# Editing a nanobody against an SCP2 domain

The target is an SCP2 domain-containing protein from Alphaproteobacteria: MTSSEKLRHGTAAWFEMVGRAMCDAASHARLPNTLTVSLVERYTDGTALPNGLIQGLRFDIVSGSPTFRAGALPDERGDITIEITTAAARSLNLLLSTDPAYAATADHFLRSGAMRVDGDLSKLGAWLALVHDPIVARTL

The starting binder is a nanobody: EVQLVESGGGQVETGGSLRLSCQASGSTSPPRREAWFRQRPGKEREFVATIRGDKSPQTYGSSVKGRFTISRDNAKSTVYLQMNSLKPEDTAVYYCYADTRKRSSWGQGTQVTVSS

In silico complex, binder last:
């Protein structure tokens, strides 16, 4: 998989790309070795991936070391849990963070319940803000 | 931190049975969820079965449903995978998995080989 190749949103290959992008960004952030935190993103109307898990991702930092798993288990939760419809996730992953529509669209999904966030995303670290736009660049 | 050690793998003929065990250590609380995954030759790791510590029903991958059963013995901190009616396509390294809200842990894997 090259950096110029785009991937269809919501496929196994796409979630693998997202997880690797997150791990790469987290590794470069020089996270404290005391940081242990988990994030689970799960598509509320998601279908099964080829590995039998639901569309989504689990991302772990354990003592500052990041790892991930493509796909989510049923009703899986982390320290931070994002529950989002497939359509809402696709919409956000096709908008750059610099697009004026991005913040408005995210707010709409939060207000409507298409996206719900449990937990404090800031516990992952400031590096997380750098992951979105590279993912958008590689998303169909 | 939970340490997971699988055992019970080996070679068995088609139609046979094996029981895998996964013993958890290094934590005073049981994990919120345990699961089994497997990696077949040339394939990516795939979900097999999961069990939670509450009243939720066990869930199985479609290829093993009806043949495999996941169970837990909390007194021994051990999770089992009973594998019946084994087929050559069940040949894989089987991995134990456990999570809490803060982290997940994987075992080292145990090889199961089903001969035709």
């Amino acid at each position: 998989m090259t950096s110029s190749e785009k991937l269809r949103h919501g496929t196994a290959a796409w979630f693998e790309m997202v997880g690797r992008a997150m791990c790469d960004a987290a590794s470069h952030a020089r996270l404290p070795n005391t940081l242990t935190v988990s994030l689970v993103e799960r598509y509320t109307d998601g279908t099964a991936l080829p590995n039998g898990l639901i569309q989504g991702l689990r991302f772990d930092i354990v003592s500052g070391s990041p790892t991930f798993r493509a796909g989510a288990l049923p009703d899986e939760r982390g320290d931070i849990t994002i529950e989002i419809t497939t359509a809402a996730a696709r919409s956000l992953n096709l908008l750059l963070s610099t697009d004026p529509a991005y913040a408005a669209t995210a707010d709409h999904f939060l207000r409507s319940g298409a996206m719900r966030v449990d937990g404090d995303l800031s516990k992952l670290g400031a590096w997380l803000a750098l992951v979105h736009d590279p993912i958008v660049a590689r998303t169909l | 931190e939970v340490q997971l050690v699988e055992s019970g793998g080996g070679q068995v003929e088609t139609g046979g049975s094996l029981r895998l065990s996964c013993q958890a250590s290094g934590s005073t609380s049981p994990p919120r969820r345990e699961a089994w995954f497997r990696q077949r030759p040339g394939k990516e790791r795939e979900f097999v079965a999961t069990i939670r510590g509450d009243k939720s029903p066990q869930t199985y991958g479609s290829s093993v449903k009806g043949r495999f059963t996941i169970s837990r013995d909390n007194a021994k901190s051990t999770v089992y995978l009973q594998m019946n009616s084994l087929k050559p396509e069940d040949t894989a390294v089987y991995y134990c998995y456990a999570d809490t809200r803060k982290r997940s842990s994987w075992g080292q894997g145990t090889q199961v080989t089903v001969s035709s």

Residues are numbered sequentially along each chain, not by an antibody scheme. Every structure and outcome here is a computed prediction, untested by experiment.

The site has two parts. The target's loop residues Asn51 to Leu53 and Leu73 to Asp75 meet the binder's framework, CDR1 and CDR2. The binder's CDR3 lies along a highly charged surface that includes the target's Ser38, Arg58, Asp60, Arg69 and Glu76 to Asp79.

## CDR2 and position 102 of CDR3

The binder's Gly53 has no stable contact with the target, while its Lys102 forms a salt bridge with the target's Asp79. Is Gly53→Val + Lys102→Arg deleterious to predicted binding? No, it is highly advantageous, and this variant becomes the best design so far.

Val53 also stays clear of the target. Arg102 rests against the target's Thr36 and Asp79 and hydrogen-bonds through its backbone to Ser38, while the binder's Thr100 loses a backbone hydrogen bond to the target's Arg58. Arginine's broad, flat tip may cover this surface better, though either edit could be responsible.

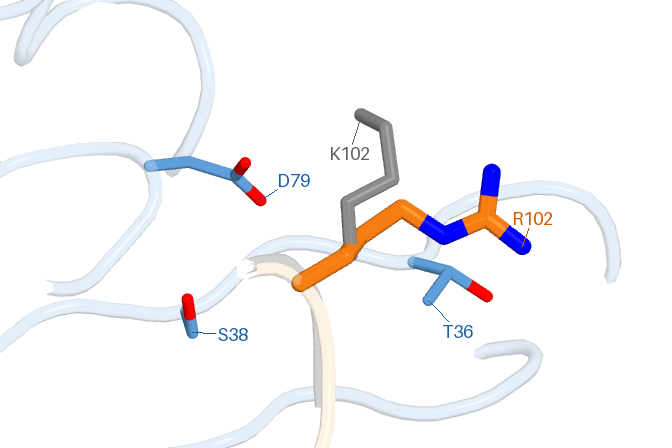
Lys102→Arg, with the old side chain gray, the new one orange, and the target's Thr36, Ser38 and Asp79 blue. Throughout, dashed lines are the polar contacts of just the one model drawn; the description keeps to bonds found in a majority of the models.

The binder's Ser56, in CDR2, makes no lasting contact. Would Ser56→Gly be a stronger or a weaker candidate? Neither; the models rate it about equal, and it is not kept. Gly56 makes no contact either, so this side chain seems dispensable. A salt bridge appears between the binder's Arg102 and the target's Asp79, without evident benefit.

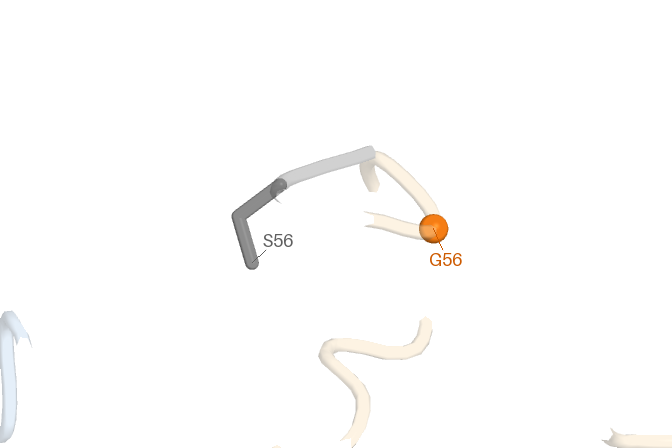
Ser56→Gly, with the old binder laid onto the new pose and no target residue close enough to draw.

The binder's Thr59 leans on the target's Pro74, and its Arg102 lies against Thr36 and Asp79. Does Thr59→Ser + Arg102→Lys outperform the best design so far? No, it is predicted to underperform.

Ser59 only grazes Pro74. Lys102 touches Thr36 and pairs with Asp79 but lacks the backbone bond to Ser38, although the binder's Thr100 and Arg101 gain backbone bonds. Losing threonine's methyl group, arginine's tip or both could explain the decline.

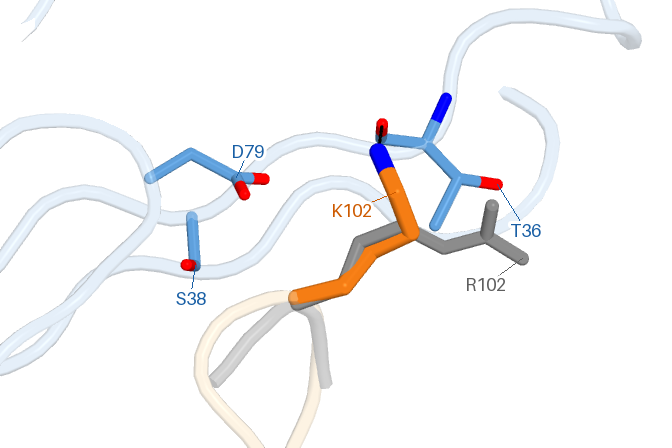
Arg102→Lys beside the target's Thr36, Ser38 and Asp79.

## CDR1 and the target's loop around Leu73

The binder's Glu34 has no settled partner on the target. Before Glu34→Asn goes on an order sheet, should we expect it to hurt binding? No, it is essentially neutral in the prediction, and Glu34 stays. Asn34 finds no partner either, so the charge here seems to matter little.

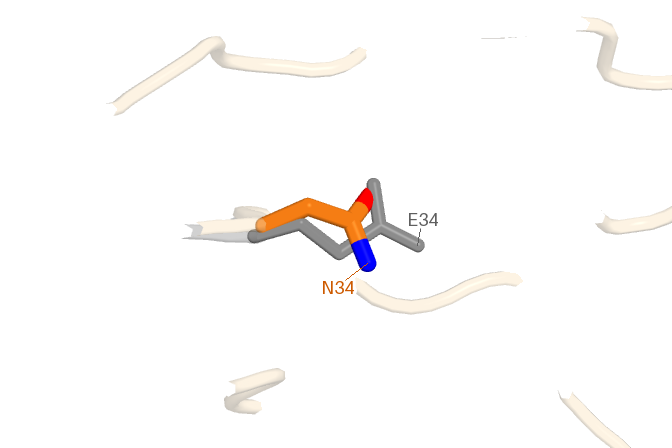
Glu34→Asn, with no target residue near enough to show.

The binder's Arg33 lies against the target's Leu73 and hydrogen-bonds to the backbone of Pro74, while its Pro57 makes no stable contact. Does Arg33→Leu + Pro57→Ser reduce predicted binding? No, it holds about level, and the best design so far is unchanged.

Leu33 sits against the target's Glu76, and Ser57 brushes Asp75. The binder's Arg32 now reaches the target's Arg77 and the backbone of Asp75, and its Phe37 meets Leu73. These contacts may make up for those of Arg33.

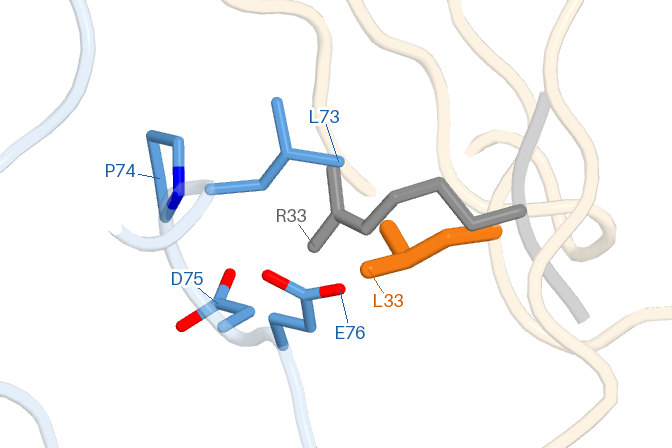
Arg33→Leu near the target's Leu73, Pro74, Asp75 and Glu76.

What is the predicted effect of Arg33→Leu alone, again replacing the binder residue that touches the target's Leu73 and Pro74? Negative, and strongly so. The variant has no reliable modelled pose and is dropped.

Leucine's side chain cannot donate a hydrogen bond to Pro74, which may be the cost. Since the same edit is tolerated alongside Ser57, removing the rigid proline may permit a compensating arrangement.

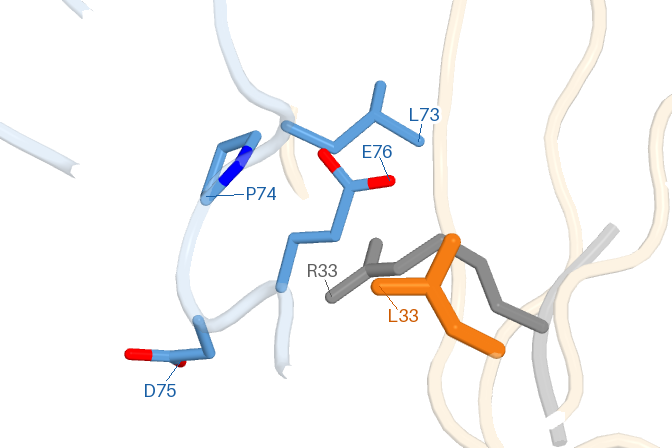
Arg33→Leu as a single edit, with the target's Leu73 to Glu76.

The binder's Tyr97, in CDR3, touches the target's Leu73 and hydrogen-bonds to Arg69 and Glu76. Is Tyr97→Phe deleterious? Yes, predicted binding is weaker.

Phe97 keeps the Leu73 contact but loses the hydrogen bonds, and a new salt bridge from the binder's Arg102 to the target's Asp79 does not compensate. Only a hydroxyl is removed, so that group probably helps secure the ring between its charged neighbors.

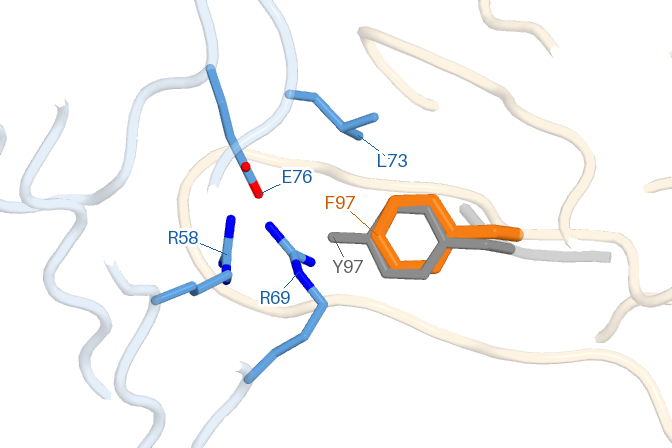
Tyr97→Phe among the target's Arg58, Arg69, Leu73 and Glu76.

Neither Thr28 nor Pro30 in the binder's CDR1 stays in touch with the target. Would Thr28→Val + Pro30→Ser make a stronger or a weaker candidate? Neither; it is modelled as roughly equivalent and is set aside.

The new residues also stay off the target. The binder's Phe37 reaches the target's Arg69, and its Thr100 and Arg101 gain backbone bonds, a reminder that extra contacts need not improve a design.

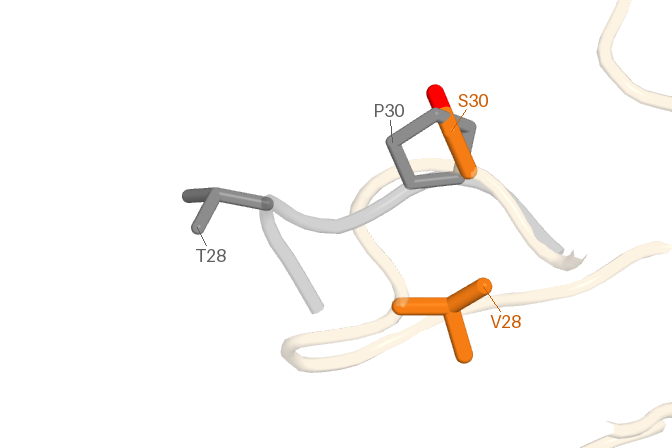
Thr28→Val + Pro30→Ser, with the old binder laid onto the new pose and no target residue within drawing range.

## The charged CDR3 surface and the neighboring loops

The binder's Arg102 covers the target's Thr36 and Asp79, with its backbone bonded to Ser38. Does Arg102→Leu outperform the best design so far? No, it is predicted to fall far short. No dependable pose emerges, so there are no new contacts to read. A branched hydrocarbon is probably a poor neighbor for Asp79, whose carboxylate prefers polar or positive partners.

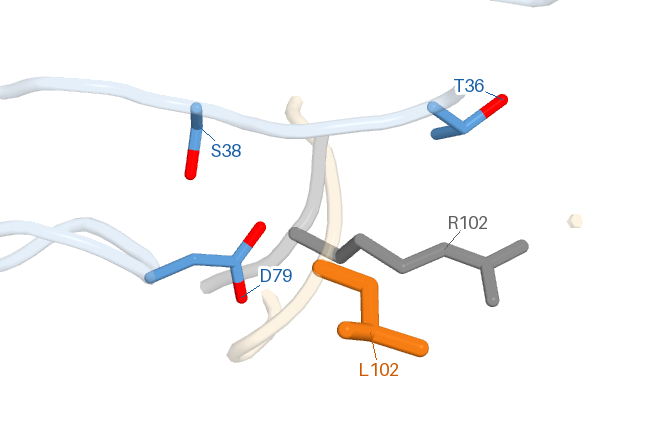
Arg102→Leu beside the target's Thr36, Ser38 and Asp79.

The binder's Asp99 sits near the target's Glu76, another negative charge. Before anyone orders Asp99→Lys, is it expected to hurt binding? Yes, predicted binding suffers badly, and the model cannot place the binder with confidence.

Reversing the charge might seem to cure a repulsion, but the target's Arg58 is also close and pairs with Asp99 in the starting design. Lysine may be too long for this space, or unwelcome near that arginine.

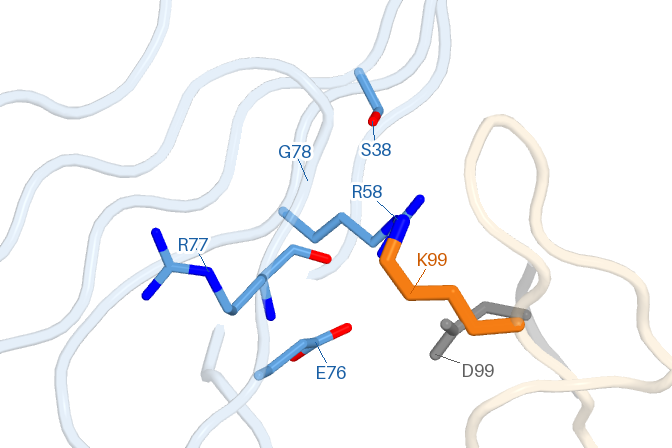
Asp99→Lys, with the variant laid onto the earlier design's pose near the target's Arg58, Glu76 and Arg77.

The binder's Pro31, in CDR1, makes no persistent contact. Does Pro31→Ile reduce predicted binding? No, it increases it, and this variant becomes the best design so far. Ile31 does not engage the target either, so the contacts do not explain the gain. Replacing proline may let the loop settle differently.

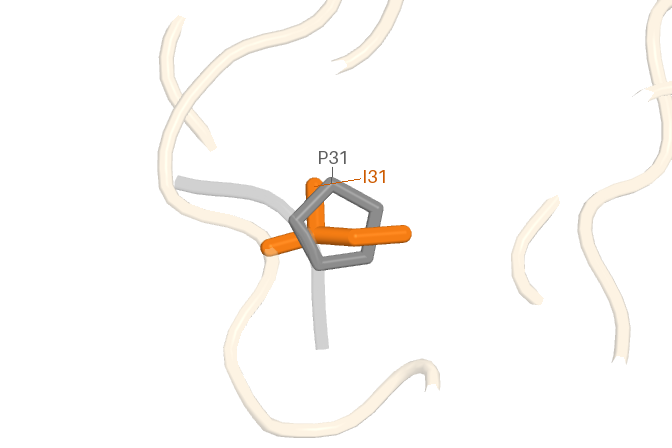
Pro31→Ile, with no target residue close enough to draw.

In this design the binder's Arg33 still meets the target's Leu73 and Pro74, and its Arg102 adds a salt bridge with Asp79 to its Thr36 and Ser38 contacts. What is the computed effect of Arg33→His + Arg102→Ser? Negative, so both arginines stay.

His33 preserves the Leu73 contact and the Pro74 hydrogen bond and also touches Glu76. Ser102 retains only a hydrogen bond to Asp79, though the binder's Thr100 and Arg101 gain backbone bonds. The losses point toward the short, uncharged serine, but the two edits are not separated.

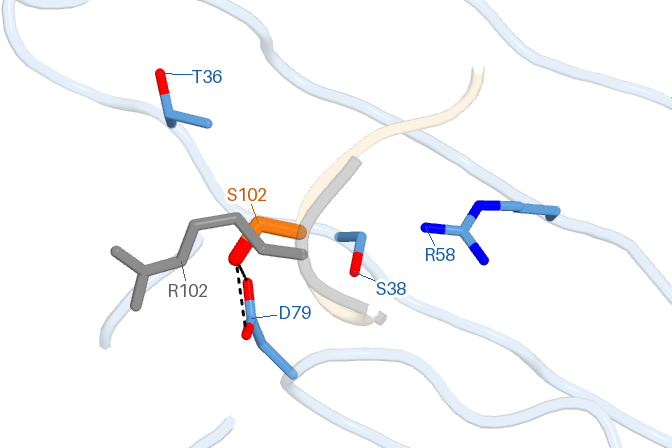
Arg102→Ser with the target's Thr36, Ser38, Arg58 and Asp79.

The binder's Lys55 has no regular contact. Its Arg101 bonds through its backbone to the target's Ser38 and Arg58, lies against Gly78 and the like-charged Arg77, and forms a salt bridge with Asp118. Is Lys55→Asp + Arg101→Glu deleterious to predicted binding? No, it is advantageous, and both edits carry into the new best design so far.

Asp55 stays off the target. Glu101 keeps the bonds to Ser38 and Arg58 and the packing against Arg77 and Gly78, but gives up the salt bridge and a hydrogen bond to Gly78's backbone. Relief of the repulsion with Arg77 may help, though Asp55 could contribute indirectly.

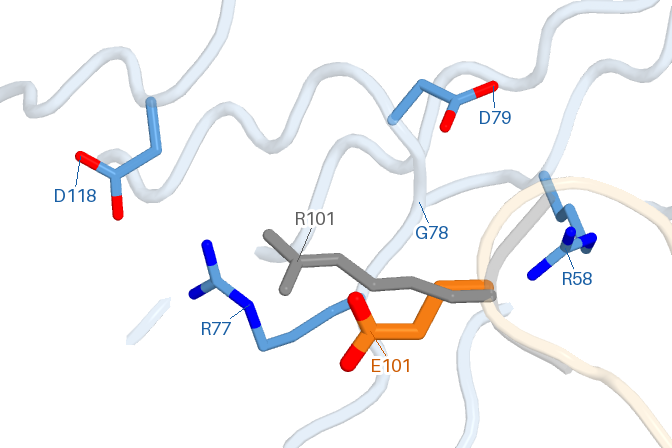
Arg101→Glu among the target's Arg58, Arg77, Gly78, Asp79 and Asp118.

The binder's Glu101 now holds those contacts, and its Ser104 hydrogen-bonds to the target's Asp60. Would Glu101→Asp + Ser104→Asn be a stronger or a weaker candidate? Much weaker, the models suggest.

Asp101 only skims the target's Gly78 and Asp79, without the backbone bonds, and Asn104 rests on Arg58 instead of bonding to Asp60. The binder's Tyr97, Arg102 and Arg103 lose their respective contacts with the target's Arg69, Thr36 and Val62. Either edit, or both, may dislodge CDR3.

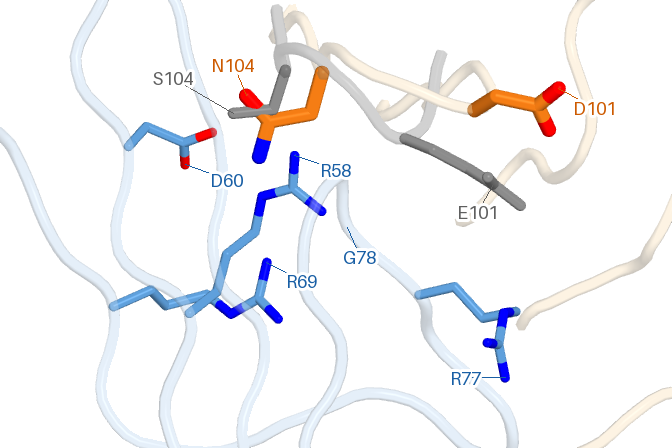
Glu101→Asp + Ser104→Asn near the target's Arg58, Asp60, Arg69, Arg77 and Gly78.

The binder's Asp99 remains close to the target's Glu76. Does Asp99→Glu outperform the best design so far? No, its predicted binding is far poorer.

Glu99 is still near Glu76. The binder's Phe37 gains a contact with the target's Leu73, but its Tyr97 loses the bond to Arg69 and its Glu101 those to Ser38 and Arg58. Since glutamate and lysine both fare badly here, extra length seems a likelier problem than charge alone.

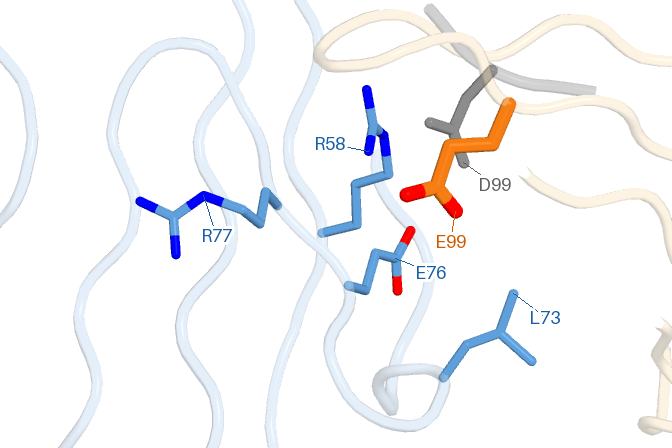
Asp99→Glu among the target's Arg58, Leu73, Glu76 and Arg77.

The binder's Arg32 has no steady partner, while its Glu101 contacts the target's Ser38, Arg58, Arg77 and Gly78. Should we expect Arg32→Lys + Glu101→Arg to hurt binding? No, it comes out essentially neutral and is not adopted.

Lys32 makes no stable contact. Arg101 keeps the backbone bonds and recovers its Asp118 salt bridge and Gly78 hydrogen bond, along with the repulsion from Arg77. The binder's Ser104 adds a backbone bond to the target's Asp60. Position 101 thus seems to accept either charge, which cautions against crediting the earlier gain to Glu101 alone.

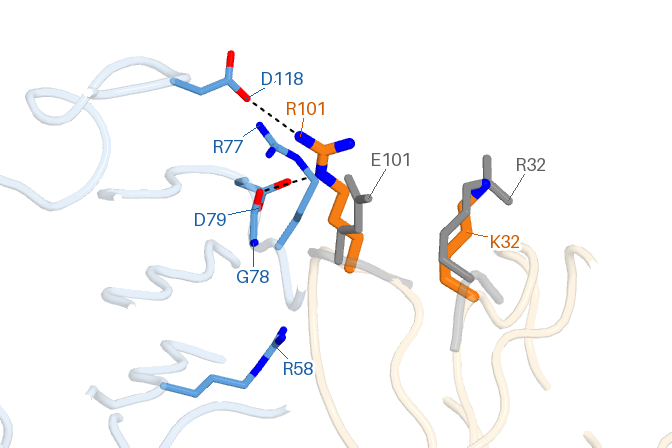
Arg32→Lys + Glu101→Arg, with the target's Arg58, Arg77, Gly78, Asp79 and Asp118.

## The whole interface

The best design overall carries Pro31→Ile + Gly53→Val + Lys55→Asp + Arg101→Glu + Lys102→Arg. It is predicted to bind far better than the start, with a confidently modelled interface.

Its sequence is: EVQLVESGGGQVETGGSLRLSCQASGSTSPIRREAWFRQRPGKEREFVATIRVDDSPQTYGSSVKGRFTISRDNAKSTVYLQMNSLKPEDTAVYYCYADTERRSSWGQGTQVTVSS

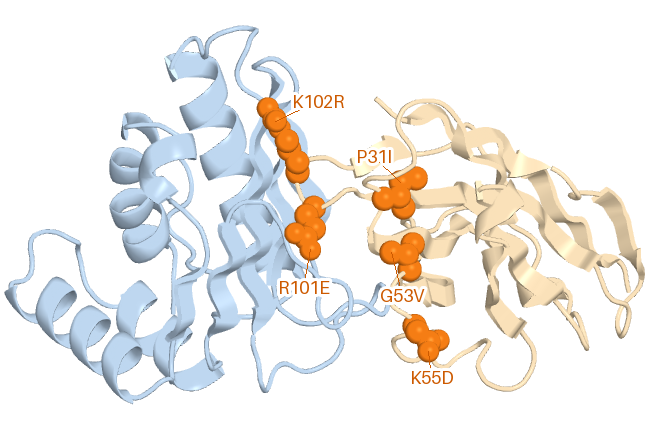
The final complex, with the target pale blue, the binder pale orange, and side chains that differ from the start as orange spheres.

Against this target, the predictions favor a CDR3 with Tyr97, whose hydroxyl reaches the target's Arg69 and Glu76, and a short aspartate at 99. At binder position 101 they accept a long side chain, glutamate or arginine, with the backbone bonded to the target's Ser38 and Arg58. They favor arginine at 102 over the target's Thr36 and Asp79, and Ser104 facing Asp60, though both are judged partly or wholly from paired edits.

On the target's Leu73 and Pro74, the favored design keeps Arg33 as a hydrogen-bond donor and Thr59 for packing. Its framework residues Phe37, Glu46 and Phe47 cover the target's Asn51 to Leu53 but are never varied. Ile31 helps without touching the target, while the separate worth of Val53 and Asp55 is unknown.

The predictions disfavor lengthening residue 99, removing Tyr97's hydroxyl, placing leucine at 102 or on its own at 33, and combining Asp101 with Asn104.